Designing a nanobody against an MmcQ/YjbR family protein

The target was an MmcQ/YjbR family DNA-binding protein from Actinomycetes: MPRGRRRHRGRGRPQPGRRPGRRHPQPALQAPVKPGDVTGHCLGLPGATEDFPFGEQPAVYRVGGKIFALLAEDADPPRVSLKLPPDEVVALRAEFPDTVLPGYHLNKRYWVTVLLDGVLDAEMVHEMLEQSYDTVAASLPRRLRPAPRA

The starting binder was a nanobody (VHH): EVQLLESGGGEVQPGGSLRLSCAASGFTFSEPYTSWYRQAPGKQREWVSTINPDGGTYYAESVKGRFTISRDNAKNTLYLQMSSLRAEDTAVYYCAKFVIGEGLLGYDLDEYWGQGTLVTVKP

The site centred on a target loop running from F52 to E56. The binder's Y33 (CDR1), I100 and L109 (both CDR3) surrounded target F54, while its framework residues Y37 and W47 met target D51. CDR3 also made polar contacts with target R62 and W111. Residues are numbered sequentially along each chain, not by an antibody scheme.

Every structure and binding effect here was computed, and none was measured. Each step changed the binder and was compared with the baseline, the best design up to that point.

1. Y33N and Y58E replaced the tyrosine against target F54 and a CDR2 tyrosine lying on target G55 and E56. Predicted affinity was far lower, and the baseline stood. No reliable binding arrangement emerged. Lost aromatic packing and a negative charge near target E56 may both have contributed.

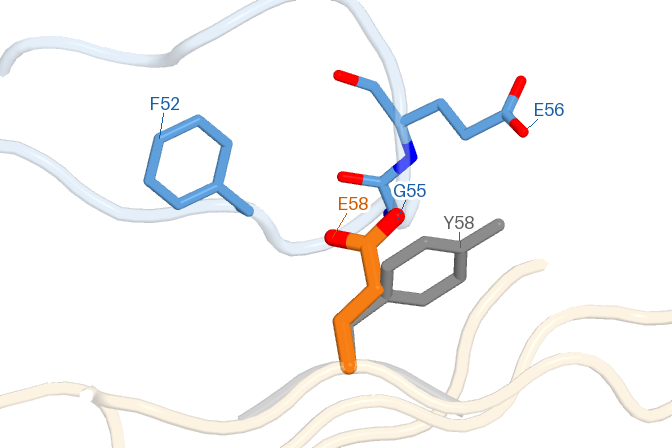
Y58E laid onto the earlier pose near target F52, G55 and E56, with the old side chain gray, the new one orange and target residues blue. Here and below, any dashes link polar atoms that lie close in one sampled model; the text counts only contacts that most of the models share.

2. E102D and L109I altered CDR3, where E102 had no lasting contact and L109 rested on target F54. The pair was predicted to boost binding and became the baseline. I109 reached target I67 as well as F54, while D102 grazed target H105. Isoleucine's branching may have fitted this hydrophobic patch better, though neither change was tested alone.

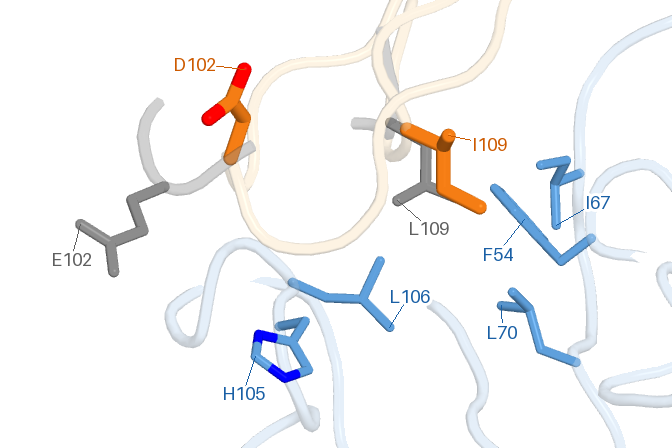
L109I and E102D with target F54, I67, L70, H105 and L106.

3. Y58K, F98W and I100V changed residues that lay against the target: Y58 on G55 and E56, F98 (CDR3) on P53 and F54, and I100 on F54 and H105. The variant ranked far worse and was dropped. Its placement was uncertain, but tryptophan may have crowded the target loop while the shorter valine left a gap.

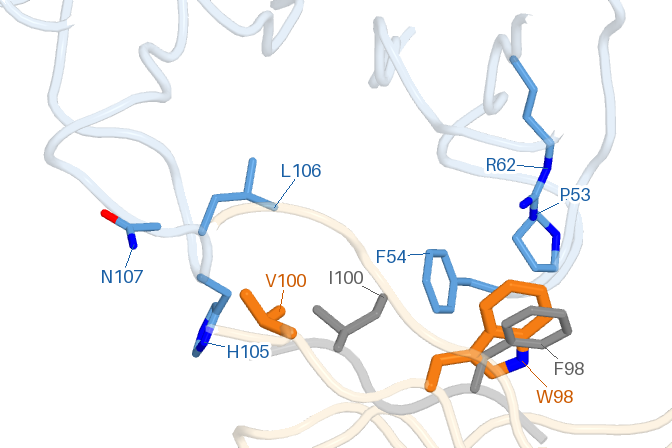
F98W and I100V with target P53, F54, R62, H105, L106 and N107.

4. V99L and L105R changed CDR3 residues with no stable target contact, and I109P replaced the isoleucine on target F54 and I67. These changes were expected to hurt greatly and were discarded. The complex could not be modelled with confidence. Proline restricts the backbone and could have distorted CDR3 where it met the target.

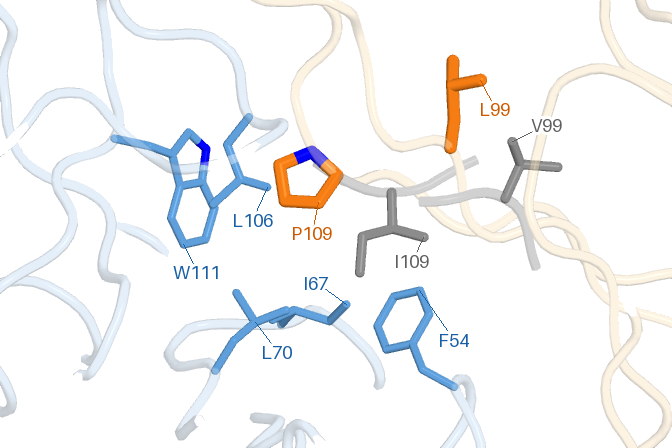
I109P and V99L with target F54, I67, L70, L106 and W111.

5. L104P and Y107E fell in CDR3, where L104 had no regular partner and Y107 brushed target K66, K83, W111 and S139. Predicted affinity fell sharply, so the baseline stayed. The binder sat differently, with E107 forming a salt bridge to target K83, a hydrogen bond to target W111 and a backbone hydrogen bond with target I67. These attractive contacts apparently did not make up for leaving the earlier arrangement.

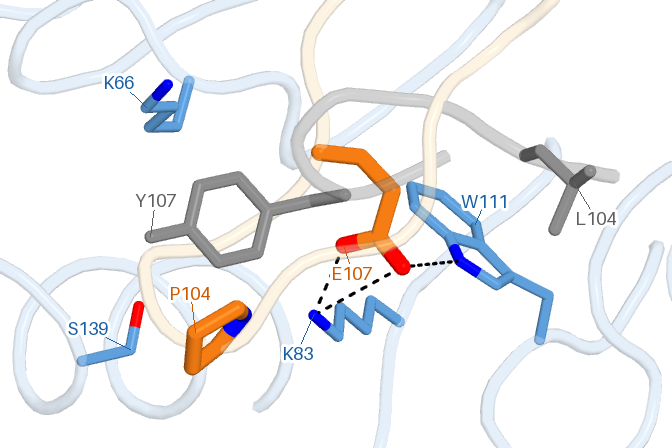
Y107E and L104P with target K66, K83, W111 and S139.

6. F98A removed the ring on target P53 and F54, I100L reshaped the side chain on target F54 and H105, and G101R replaced a glycine skimming that histidine. The variant ranked worse and was set aside. The binder shifted: A98 touched target F54, L100 met target F54 and P58, and R101 found no steady partner. Binder Y37 and Y107 gained contacts, but T50 lost its packing on target G55. Removing the ring may have loosened the hold on the target loop.

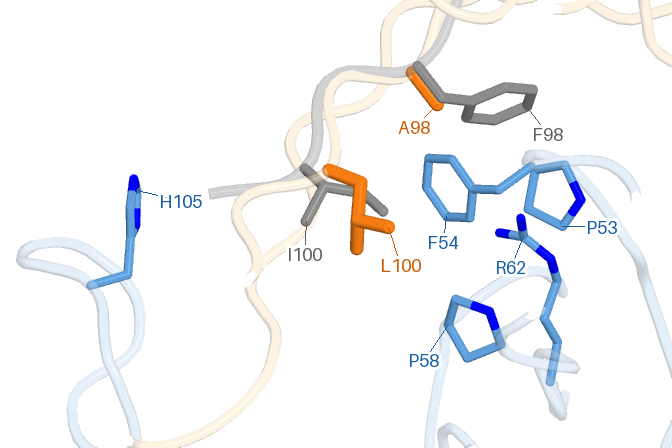
F98A and I100L with target P53, F54, P58, R62 and H105.

7. Y33N and Y58D replaced the tyrosines on target F54 and on target G55 and E56, while V99E changed a residue without lasting contact. Together they were predicted to diminish binding and were not kept. N33 still met target F54, which E99 grazed. D58 kept its packing and hydrogen-bonded to the backbone of target E56, but lay near that residue's negative charge. Repulsion and the smaller side chain at binder position 33 were plausible costs.

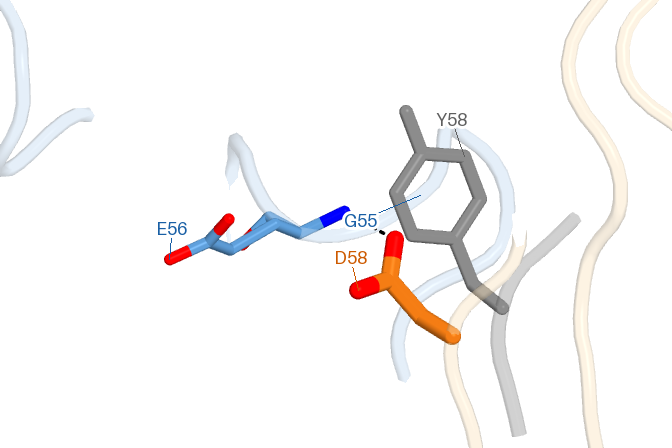
Y58D with target G55 and E56.

8. Y33I, T50I and Y107L spanned all three CDRs. Y33 had rested on target F54, Y107 had made only glancing contacts, and T50 had touched target G55 and hydrogen-bonded to the backbone of target F52. The variant ranked far worse, leaving the baseline in place. No dependable pose was found. Isoleucine lacks threonine's hydroxyl, so losing that hydrogen bond was one possible cause.

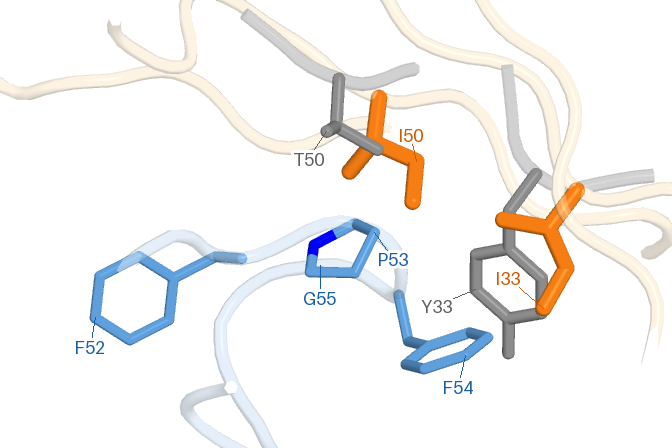
T50I and Y33I with target F52, P53, F54 and G55.

9. G56K (CDR2) and V99S changed residues without steady target contacts, and I100L changed the one against target F54 and H105. Predicted affinity was higher, and all three entered the baseline. L100 kept the same partners, while K56 and S99 gained none, so the contacts did not explain the improvement. The result did suggest that I100L was not by itself the problem in step 6.

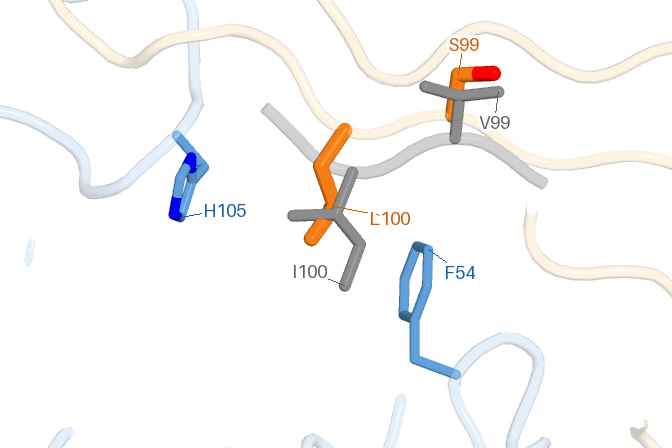
I100L and V99S with target F54 and H105.

10. D108Y and E111K replaced two CDR3 acids. D108 had formed a salt bridge with target K83 and a hydrogen bond to target W111, and E111 had paired with target R62. The changes were predicted to diminish binding greatly and were rejected. The binder had no convincing placement, probably because the charge pairs were gone and a lysine would have faced the target's arginine.

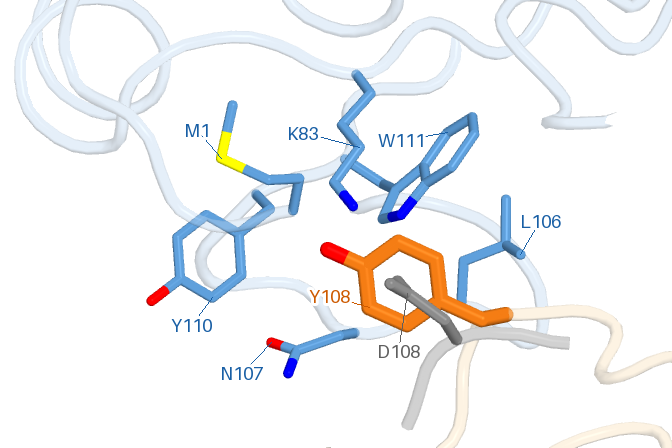
D108Y laid onto the earlier pose, with target M1, K83, L106, N107, Y110 and W111.

11. Y58A, G101Y and G103S came next. Y58 had covered target G55 and E56, G101 had made a backbone hydrogen bond to target H105, and G103 had brushed target H105, L106 and K108. Predicted affinity was about the same, and the baseline was retained. A58 still met target G55, Y101 only grazed target H105, and S103 had no lasting contact. The lost interactions thus appeared dispensable.

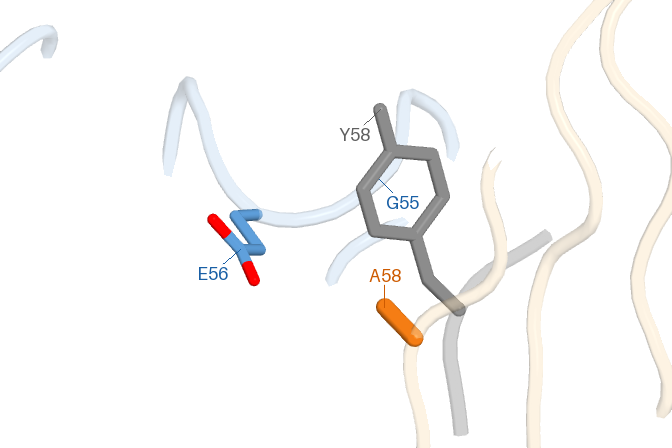
Y58A with target G55 and E56.

12. G101Y again replaced the glycine bonded to target H105, now alongside I109M, at the residue lying on target F54, I67 and L106. The pair ranked far worse and was dropped. M109 retained target F54 and I67, Y101 skimmed target H105, and binder D108 lost its hydrogen bond to target W111. Since G101Y had been tolerated in step 11, the likelier cause was the longer, flexible methionine, which may have disturbed neighbouring D108.

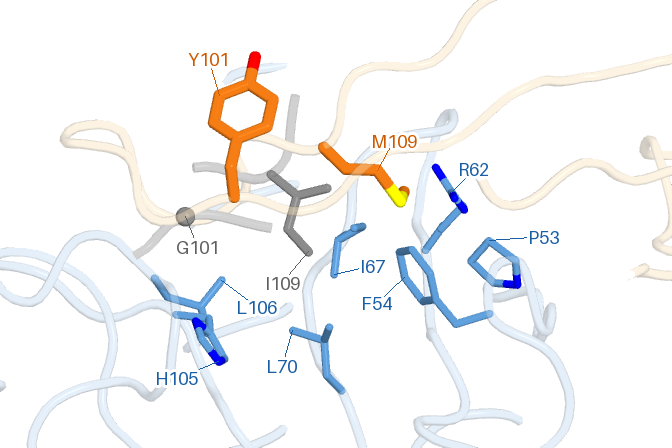
I109M and G101Y with target P53, F54, R62, I67, L70, H105 and L106.

13. P32A (CDR1) and L105G changed residues lacking stable contacts, and Y107P replaced a tyrosine that now brushed target H105, L106 and N107. The changes were expected to help and were carried into the baseline. G105 lightly touched target N107, while A32 and P107 had no regular partners. The contacts offered little explanation, although glycine and proline could have favored a more suitable loop shape.

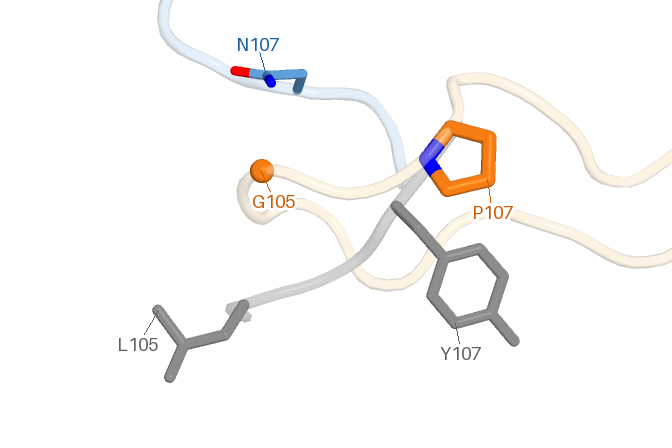
Y107P and L105G with target N107, the old binder laid onto the new pose.

14. F98R replaced the ring against target P53 and F54, and L104H changed a residue with no steady contact. Predicted affinity was much lower, and neither was kept. The binder adopted a different pose, in which R98 lay on target F54 and hydrogen-bonded to the backbone of target P53. A charged side chain was probably a poor match for this nonpolar spot.

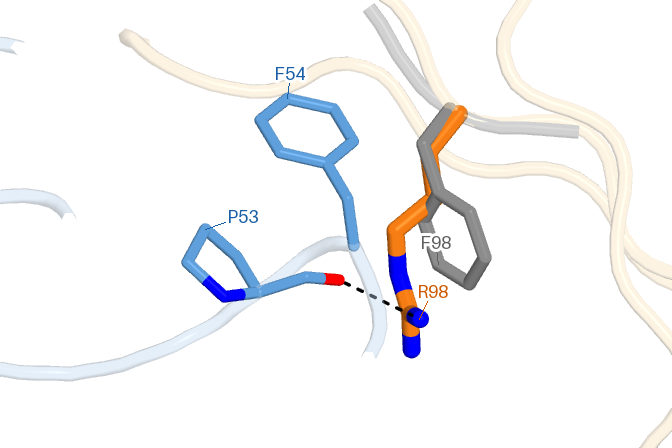
F98R with target P53 and F54, the old binder laid onto the new pose.

15. K56G restored glycine at a position without lasting contact, and Y58S shortened the side chain over target G55 and E56. The variant ranked about level, so the baseline remained. S58 still touched target G55, but binder N52 lost a hydrogen bond to the backbone of target F54, and binder D108 lost its salt bridge with target K83. Neither these bonds nor the binder's K56 and Y58 seemed essential here.

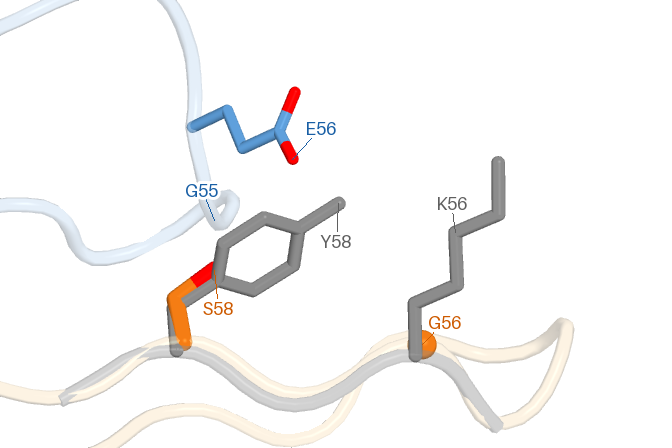
Y58S and K56G with target G55 and E56.

16. Y33L and Y58H replaced the tyrosines on target F54 and on target G55 and E56, and G106Y enlarged a CDR3 glycine that grazed target N107. The set was expected to hurt severely and was not adopted. No trustworthy structure resulted. Losing the ring at binder position 33 or crowding CDR3 could have been responsible, but the effects could not be separated.

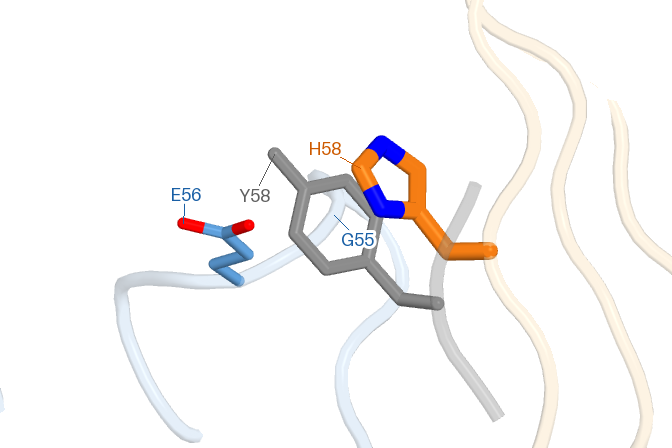
Y58H with target G55 and E56.

The best design was the baseline from step 13, carrying P32A, G56K, V99S, I100L, E102D, L105G, Y107P and L109I. It ranked far better than the start, and its interface was predicted with confidence.

Its sequence was: EVQLLESGGGEVQPGGSLRLSCAASGFTFSEAYTSWYRQAPGKQREWVSTINPDGKTYYAESVKGRFTISRDNAKNTLYLQMSSLRAEDTAVYYCAKFSLGDGLGGPDIDEYWGQGTLVTVKP

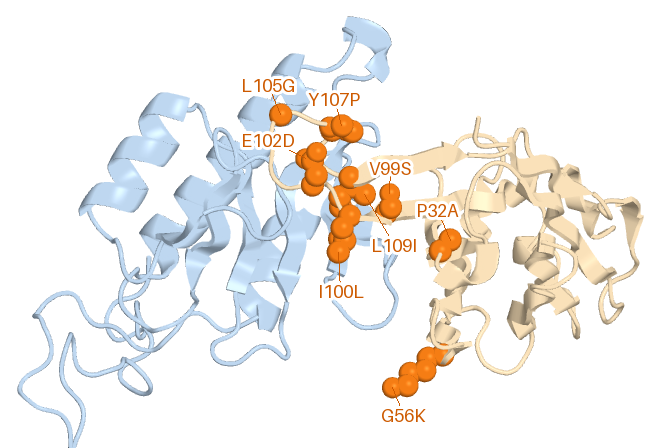
The whole final complex, with the target pale blue, the binder pale orange and side chains that differ from the start as orange spheres.

Against this target, the predictions favored a hydrophobic enclosure for F54, built from the binder's aromatic Y33 and F98 and its branched L100 and I109. The last of these also reached target I67 and L70. Binder W47, T50 and N52 hydrogen-bonded to the target loop's backbone, while framework Y37 and Q44 bonded to target D51 and G47, respectively. Acids suited binder positions 108 and 111, the first facing target K83 and W111 and the second target R62. Binder position 58 tolerated tyrosine or a small neutral residue.

The predictions disfavored variants that replaced binder Y33, T50 or F98, put proline or methionine at 109, placed a charge at 58, or removed the acids at 108 and 111 together. Each warning rests on combined changes. The favored designs preserved the core's chemistry, made subtle swaps between leucine and isoleucine within it, and confined bolder changes to loop positions with little target contact.